User: What is the target, and where does the binder sit on it?

Advisor: It is an acyl-CoA-binding protein from Pseudomonas. The binder, a nanobody, covers a mostly helical surface and adjoining loops. All structures and binding outcomes here are computed predictions, not experimental measurements.

User: Here are the sequences, each numbered sequentially, with no antibody numbering scheme.

Target: MNELDQRFKRATEIANRDIGFKPEAAVLLRSYALYKQATIGDIEGERPEPDEVVDIAKYAAWEQLEGMSSDEAKQQYVNLVEKTLAE

Starting nanobody: QVQLQESGGGLVQAGDSLRLSCAASGRTRNILAMGWFRQAPGKEREFVAASGITQNYADSVKGRFTISRNNAKNTVYLQMNSLKPEDTAVYYCVAYVIIRSGPDGSDEYEDYWGQGTQVTVSS

Predicted structure:
């Protein structure tokens, strides 16, 4: 298991913590999108209905990462979480 | 913990334009998206438009309404052109605030609503 995979796993555990990790909405949305790109890859499923505003935002954020490799998404996810913790 | 203040409603003639504004205050850092719903008498509340990463519209208003957002002022605008009598409704501003997001797609959010502003379009 390589170093990147270990750092990614640790970063996901930190992001799953309930109270101490409270980034602003833009950071949360980007972290979600990077996680999905890292673990699933390019966006799947149908575009949400226009009135499903939160789901639309999540869909759009993930869609913007289309083509990004799993390793690149993992690296960006780790960087985002570590930067957020330092702030 | 977000308060919304709508303005800009009124009485206009068919074909006229009107611009609605909604200013958010309070804990605005966690606002993911802002938008508009409307409710005509005797009908269910329906989606009009929302602005987040992208702008999304109900089919009935596409090409006539434009949503825009000034993040520095935490304000969303709805420019309504070519108004029709069927656009008559109370227009509600909504803000979607994300509280927590898990990496597996689990998340908690709350929606905050304004008190509404009346738009009446006479023929």
């Amino acid at each position: 298991m390589n170093e990147l995979d270990q750092r990614f796993k640790r970063a996901t555990e930190i992001a799953n913590r309930d109270i101490g990790f409270k980034p602003e909405a833009a950071v949360l949305l980007r972290s979600y999108a990077l996680y999905k790109q890292a673990t699933i890859g390019d966006i799947e499923g149908e575009r949400p209905e226009p009135d499903e505003v939160v789901d639309i935002a999540k869909y759009a954020a993930w869609e913007q990462l289309e083509g990004m490799s799993s390793d690149e998404a993992k690296q960006q996810y780790v960087n985002l979480v570590e930067k957020t913790l330092a702030e | 913990q977000v308060q919304l203040q709508e303005s800009g409603g009124g009485l206009v003639q068919a074909g006229d334009s009107l611009r609605l504004s909604c200013a958010a205050s309070g804990r605005t850092r966690n606002i993911l998206a802002m938008g508009w719903f409307r409710q005509a008498p005797g009908k269910e509340r329906e989606f009009v438009a929302a602005s987040g990463i992208t702008q999304n519209y109900a089919d009935s208003v596409k090409g006539r309404f434009t949503i825009s957002r000034n993040n520095a002022k935490n304000t969303v605008y709805l420019q309504m052109n070519s108004l029709k009598p069927e656009d008559t409704a109370v227009y509600y501003c909504v803000a979607y605030v994300i509280i927590r997001s898990g990496p597996d797609g689990s998340d908690e959010y709350e929606d905050y609503w304004g008190q509404g502003t009346q738009v009446t379009v006479s023929s």

How do they meet?

Advisor: The nanobody's CDR1 lies against target Ala25, Leu29 and Ala57. CDR2 covers target Val53, Ala60 and Ala61, and framework Phe47 rests on target Pro50 and Asp51. CDR3 reaches across target Val54, Leu28, Tyr35 and Lys58. Each step is compared with the template, the best design so far.

User: Take I53L/D104G. In CDR2, Ile53 packs against target Leu29, Ala60 and Ala61, while CDR3's Asp104 only grazes target Tyr35 and Lys36. What happens?

Advisor: The modelled interface is about as good as before, so the template stays. Leu53 trades target Leu29 for Gln64, probably an even exchange, and Gly104 remains peripheral.

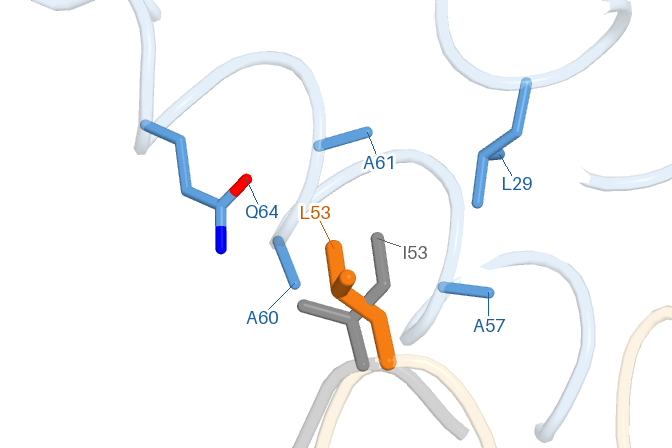
I53L beside target Leu29, Ala60, Ala61 and Gln64, with the old side chain gray, the new one orange and target residues blue. Dashes in these pictures mark polar contacts in a single prediction; the discussion ignores those that don't recur across predictions.

User: What about I53Y/P103E? Ile53 has those same neighbors, and CDR3's Pro103 lies on target Thr12, Ala15, Asn16 and Tyr35.

Advisor: The calculation has no real preference, and neither mutation is kept. Tyr53 adds target Ala57 and a hydrogen bond to Gln64. Glu103 gives up target Thr12 and Ala15 but makes a backbone hydrogen bond with Tyr35. Gains and losses may cancel.

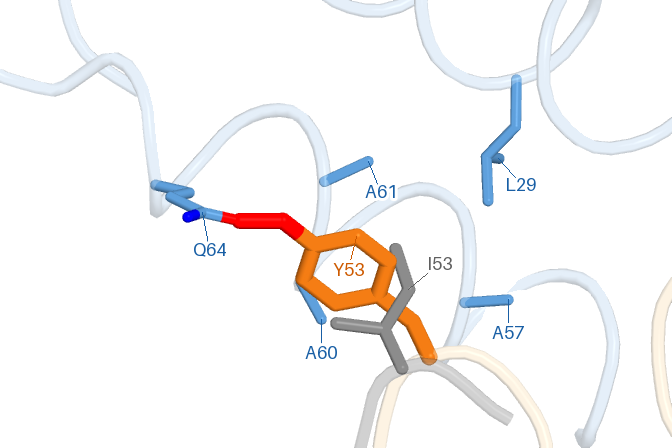
I53Y with target Leu29, Ala57, Ala60, Ala61 and Gln64.

User: And N56S/Y96W? CDR2's Asn56 brushes target Pro50 and Ile56, and CDR3's Tyr96 sits on target Val53 and Val54.

Advisor: This is a predicted gain and becomes the template. Ser56 packs against target Pro50 and hydrogen-bonds to its backbone. Trp96 meets the same valines, and CDR2 picks up contact with target Ala57 and Ala60. A short hydroxyl side chain may fit the target loop better, and the larger ring may cover the valines more fully, but their shares cannot be separated.

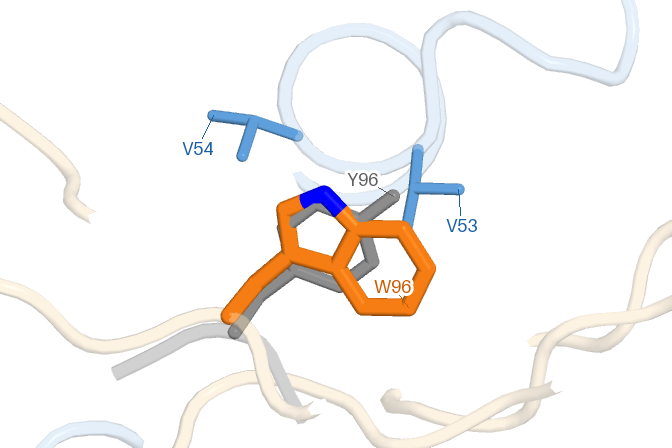
Y96W against target Val53 and Val54.

User: How does R29S/S106D/D107L fare? CDR1's Arg29 touches target Glu24 and shares a backbone hydrogen bond with Ala25. In CDR3, Ser106 has no stable partner, and Asp107, originally salt-bridged to target Lys58, now hardly touches it.

Advisor: The modelled interface improves, and all three mutations carry forward. Ser29 keeps the backbone bond, which needs no particular side chain. Asp106 forms a salt bridge with target Lys58, while Leu107 settles against target Leu28, Leu29, Tyr32 and Lys58. The likely benefit is a division of labor: the acid pairs with the lysine while the leucine covers a hydrophobic patch.

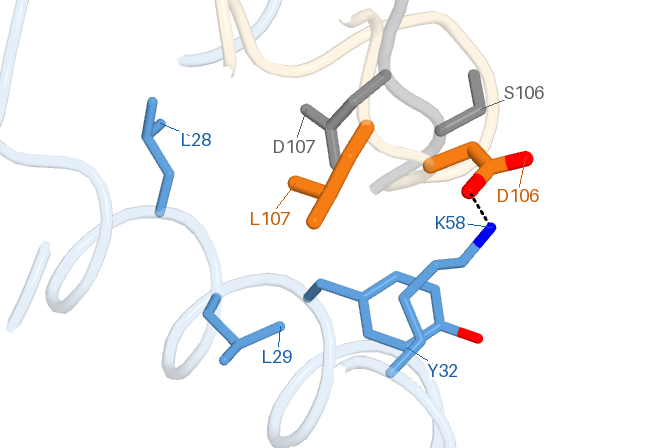
D107L and S106D with target Leu28, Leu29, Tyr32 and Lys58.

User: Consider L32N/Y109R. CDR1's Leu32 contacts target Leu29, Val54 and Ala57, and CDR3's Tyr109 leans on target Val54.

Advisor: Little change is predicted, and the template stands. Asn32 touches the target only lightly, but binder Ile98 extends to target Leu29 and Val54, perhaps compensating. Arg109 keeps target Val54 and forms a salt bridge with Asp55, though it also approaches the like charge of Lys58.

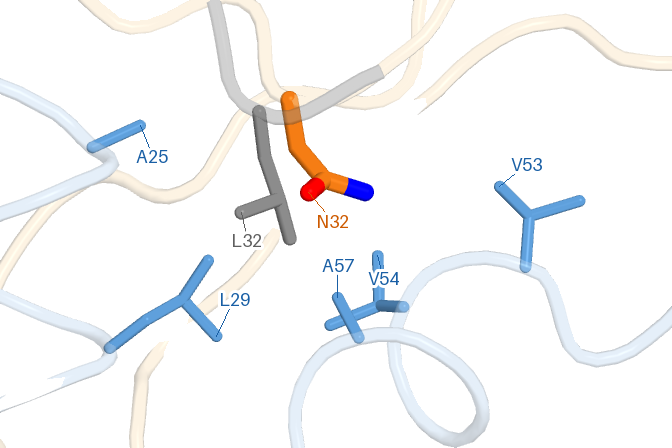
L32N among target Ala25, Leu29, Val53, Val54 and Ala57.

User: What does S56N/S101D/L107P do? Ser56 bonds to target Pro50, CDR3's Ser101 skims target Ala15, Asn16 and Leu28, and Leu107 covers the patch around target Tyr32.

Advisor: It is expected to hurt and is dropped. Asn56 loses the bond and rests on target Ile56. Pro107 no longer reaches target Leu28 or Leu29, and Asp101 puts a charge against that nonpolar Leu28. Any of these could contribute.

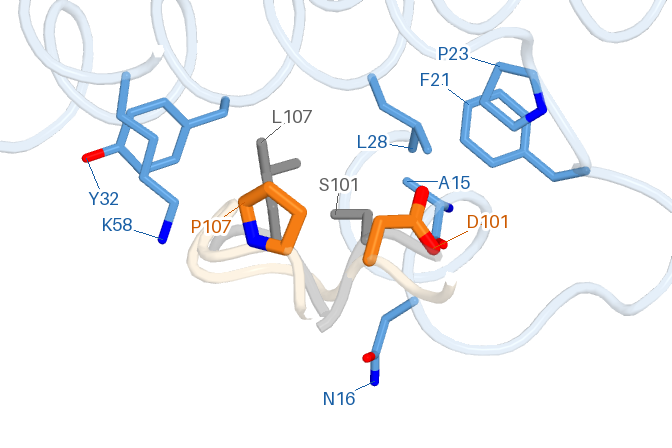
L107P and S101D near target Ala15, Leu28, Tyr32 and Lys58.

User: And S56T/Y57S/G102H? Ser56 holds target Pro50, which CDR2's Tyr57 only brushes, and CDR3's Gly102 grazes target Asn16.

Advisor: The prediction is essentially level, leaving the template in place. Thr56 preserves the hydrogen bond and adds target Ile56, suggesting that either small hydroxyl residue serves. Ser57 and His102 stay marginal.

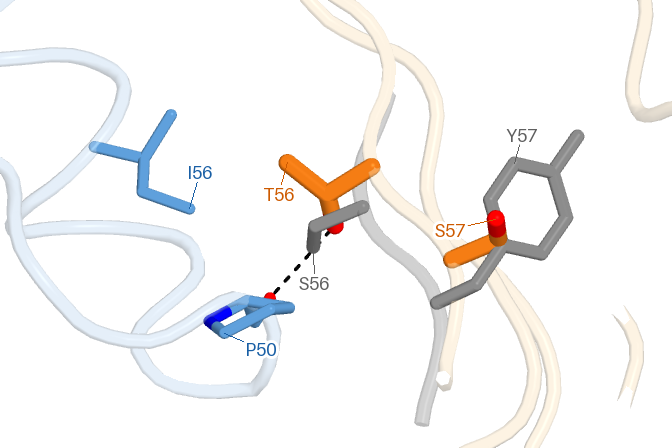
S56T and Y57S beside target Pro50 and Ile56.

User: What about L32R/G105S/L107F? Leu32 and Leu107 both touch target Leu29, among other residues, and CDR3's Gly105 sits loosely by target Asn16, Tyr32 and Tyr35.

Advisor: The calculation strongly disfavors it, and it is discarded. No reliable bound arrangement emerges, so there are no contacts to interpret. A charge at 32 or a bulky ring at 107 might disrupt the hydrophobic packing, but that is conjecture.

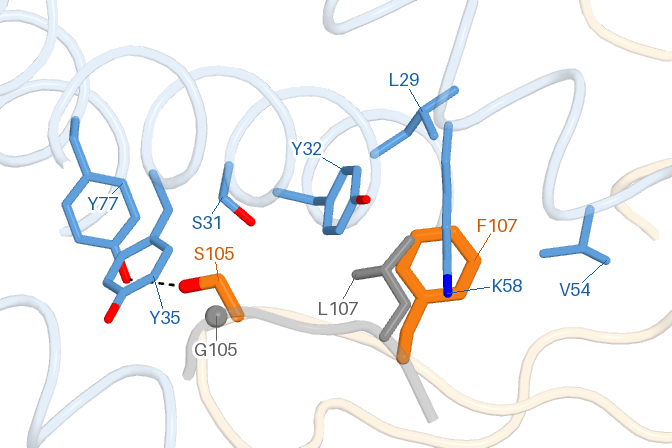
L107F and G105S with target Leu29, Tyr32, Tyr35, Lys58 and Tyr77.

User: Take T54D/L107S/Y109I. CDR2's Thr54 lightly touches target Ile56 and Ala60, Leu107 lies on target Leu28, Leu29, Tyr32 and Lys58, and Tyr109 is on target Val54.

Advisor: The modelled interface deteriorates, so the template is unchanged. Ser107 hydrogen-bonds to target Lys58 but gives up the hydrophobic patch, and binder Asp106 loses its salt bridge. Asp54 packs on target Ala60, close to the like charge of Glu63, while Ile109 retains target Val54. Lost packing and less favorable charge interactions are both plausible causes.

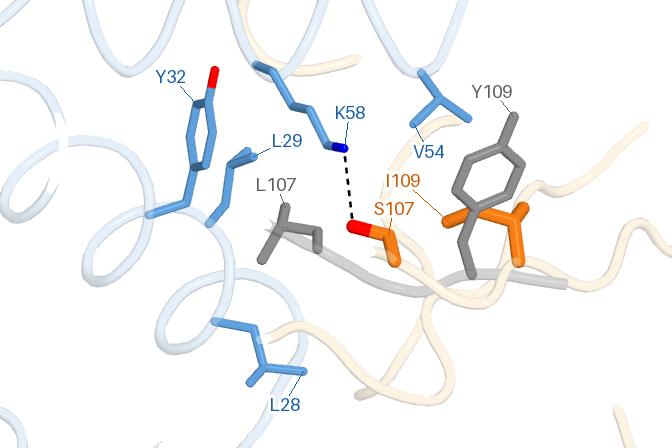
L107S and Y109I with target Leu28, Leu29, Tyr32, Val54 and Lys58.

User: How about G52S/S101L/G105N? CDR2's Gly52 has no steady contact, Ser101 skims target Ala15, Asn16 and Leu28, and Gly105 grazes target Asn16, Tyr32 and Tyr35.

Advisor: These are expected to enhance affinity and together make the new template. Leu101 packs against target Ala15 and Leu28. Asn105 lies against target Tyr35 and Tyr77, hydrogen-bonding to the latter, and binder Asp104 now meets Tyr35 too. Ser52 just reaches target Ala57. The larger CDR3 side chains probably fill space that was underused, though no mutation is tested alone.

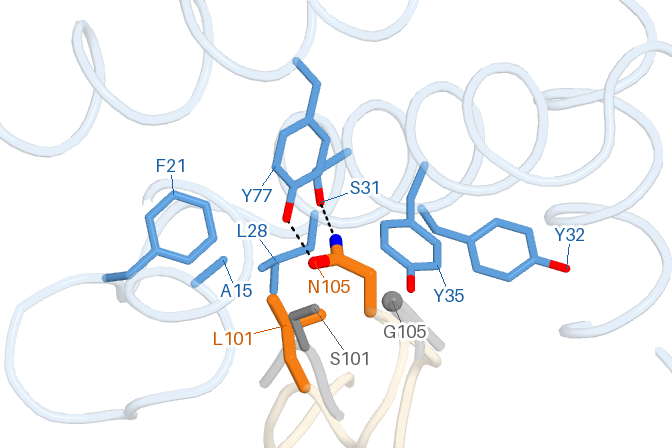
G105N and S101L with target Ala15, Leu28, Tyr35 and Tyr77.

User: What of L101V/Y109K? Leu101 spans target Ala15 and Leu28, and Tyr109 still touches target Val54.

Advisor: The result is a predicted tie, and the template remains. Val101 keeps only target Ala15, while Lys109 maintains the Val54 contact. Position 109 apparently needs no aromatic ring.

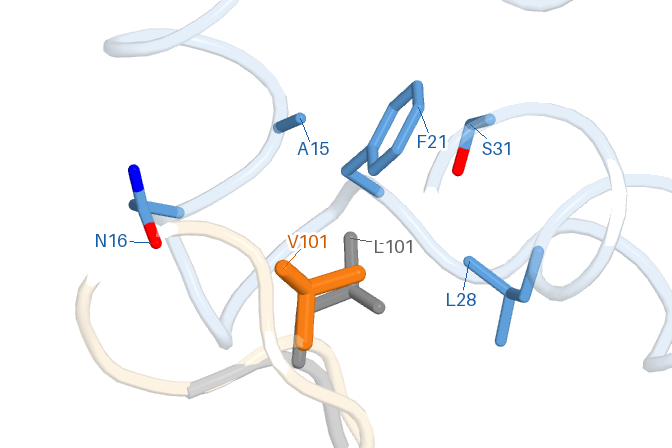
L101V near target Ala15 and Leu28.

User: And I53L/T54V/I98V? Ile53 covers target Leu29, Ala60 and Ala61, Thr54 now rests on target Ala60, and CDR3's Ile98 contacts target Ala25 and Leu28.

Advisor: No appreciable difference is computed, and none is adopted. Leu53 lets go of target Leu29, while Val54 and Val98 on the binder keep their partners. These nonpolar surfaces seem to accept modest changes of shape.

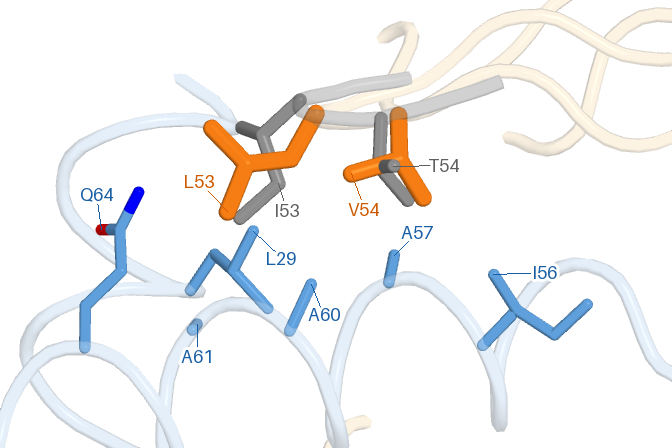
I53L and T54V with target Leu29, Ile56, Ala60 and Ala61.

User: Consider S29E/N105L. Ser29 has its backbone bond to target Ala25, and Asn105 sits against target Tyr35 and Tyr77, hydrogen-bonded to Tyr77.

Advisor: The modelled interface holds steady, as does the template. Glu29 retains the backbone bond. Leu105 cannot make the Tyr77 hydrogen bond, but touches both target tyrosines plus Thr12, Ala15 and Asn16. Broader packing can apparently replace that bond.

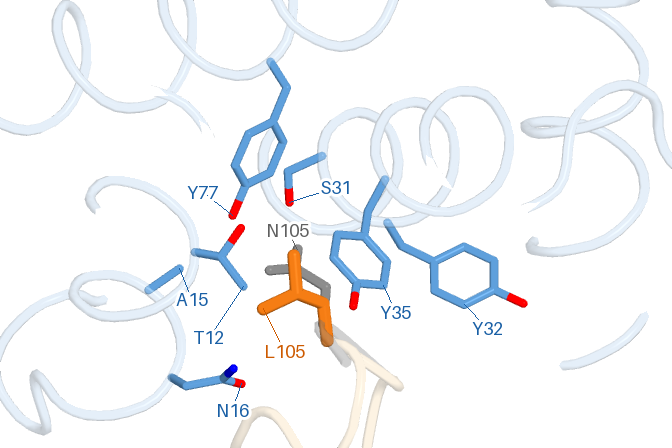
N105L among target Thr12, Ala15, Asn16, Tyr35 and Tyr77.

User: What happens with L32N/S56D/I98Y? Leu32 packs against target Leu29, Val54 and Ala57, Ser56 bonds to target Pro50, and Ile98 touches target Ala25 and Leu28.

Advisor: A large loss is predicted, and the mutations are set aside. Asn32 makes only slight contact. Asp56 swaps the backbone bond for a salt bridge with target Arg47, and Tyr98 spreads onto target Leu29 and Val54. L32N was tolerated earlier, which points toward the other mutations or the combination. Tyr98 may crowd the site despite its added contacts.

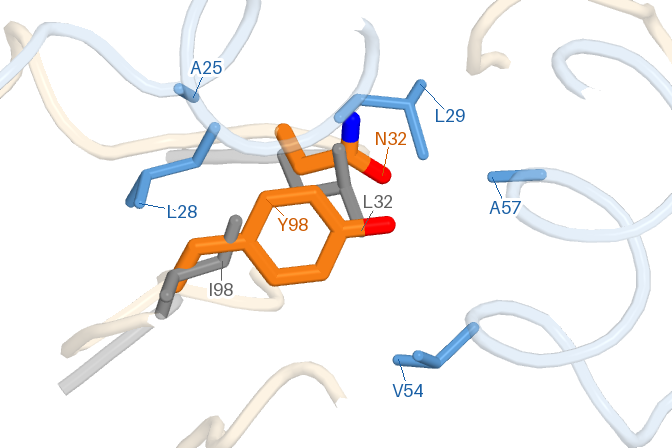
I98Y and L32N with target Ala25, Leu28, Leu29, Val54 and Ala57.

User: And I98L/G102R? Ile98 is on target Ala25 and Leu28, with Gly102 at the edge of target Asn16.

Advisor: The calculation rates it about equal, so the template stays. Leu98 keeps both partners, and Arg102 hardly engages. Binder Leu101 shifts from target Ala15 and Leu28 to Tyr32, suggesting some freedom in how this loop packs.

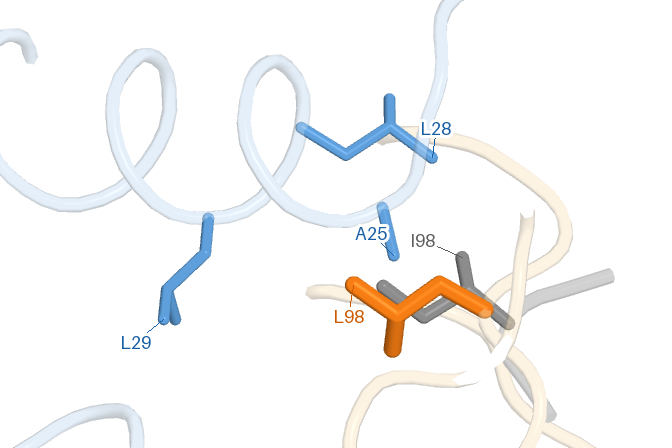
I98L beside target Ala25, Leu28 and Leu29.

User: How does S29T/A50P/G102M fare? Ser29 bonds to target Ala25, CDR2's Ala50 packs against target Val53, and Gly102 grazes target Asn16.

Advisor: It is expected to reduce affinity sharply and is not retained. Thr29 keeps the bond and adds target Glu24, while Met102 stays peripheral. Binder Pro50 scarcely touches target Val53, and CDR2 loosens: Ile53 loses target Leu29 and Ala61, and Thr54 loses Ala60. Since positions 29 and 102 accepted other substitutions, distortion by the proline is the likeliest explanation.

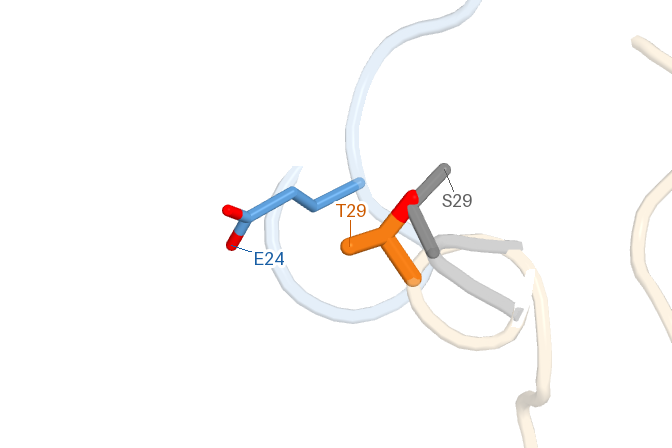
S29T next to target Glu24.

User: What about T54S/I98M/N105D? Thr54 rests on target Ala60, Ile98 on target Ala25 and Leu28, and Asn105 on target Tyr35 and Tyr77.

Advisor: The calculation disfavors it, and the template stands. Ser54 largely slips off target Ala60, Met98 adds target Val54, and Asp105 keeps both tyrosines and the hydrogen bond. The contacts explain little, though burying a charge at 105 may be costly where neutral asparagine and leucine both fit.

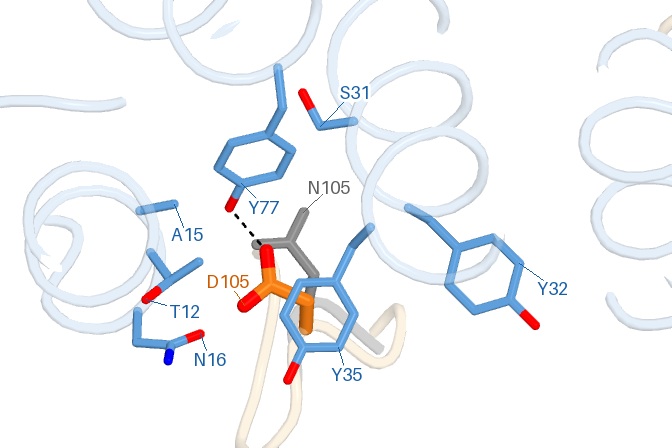
N105D with target Ala15, Asn16, Tyr35 and Tyr77.

User: Which design comes out best overall?

Advisor: The one carrying R29S/G52S/N56S/Y96W/S101L/G105N/S106D/D107L. Its interface is confidently modelled and predicted to be far better than the starting one.

Final nanobody: QVQLQESGGGLVQAGDSLRLSCAASGRTSNILAMGWFRQAPGKEREFVAASSITQSYADSVKGRFTISRNNAKNTVYLQMNSLKPEDTAVYYCVAWVIIRLGPDNDLEYEDYWGQGTQVTVSS

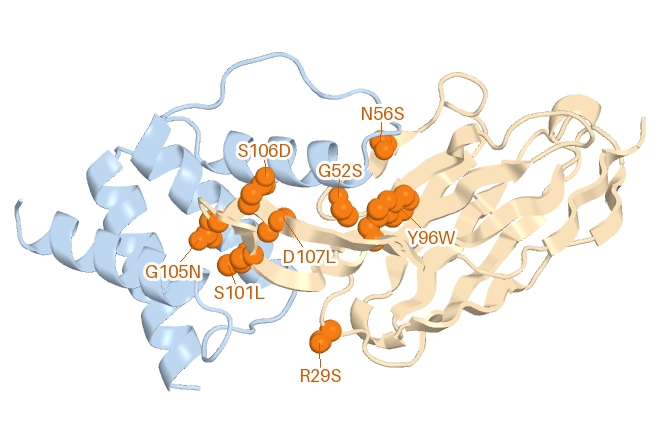
The final complex, with the target pale blue, the nanobody pale orange and side chains that differ from the start as orange spheres.

User: So what does this target want from a binder?

Advisor: The predictions favor broad hydrophobic coverage with a few well-placed polar groups, although mutations always came in combination, so individual roles are inferred. Binder Leu107 covers target Leu28, Leu29 and Tyr32, and every step replacing it was disfavored. Medium aliphatic side chains at binder 98 and 101 suit target Ala25, Leu28 and Ala15. Binder Phe47, Ala50 and Trp96 gather around target Val53, while Leu32 and Ile53 cover the helix from target Val54 to Ala61.

For polar contacts, the calculation favors serine or threonine at binder 56 for the backbone of target Pro50, and aspartate at 106 for target Lys58. Binder 105 takes a neutral side chain, asparagine or leucine, against target Tyr35 and Tyr77. Binder positions 29, 102 and 109 appear more permissive.

The predictions argue against proline at binder 50, arginine at 32, tyrosine at 98, and proline, serine or phenylalanine at 107. They also suggest avoiding aspartate at binder 54, near target Glu63, at 56, where the backbone bond is lost, and at 101 or 105, against nonpolar and aromatic surfaces.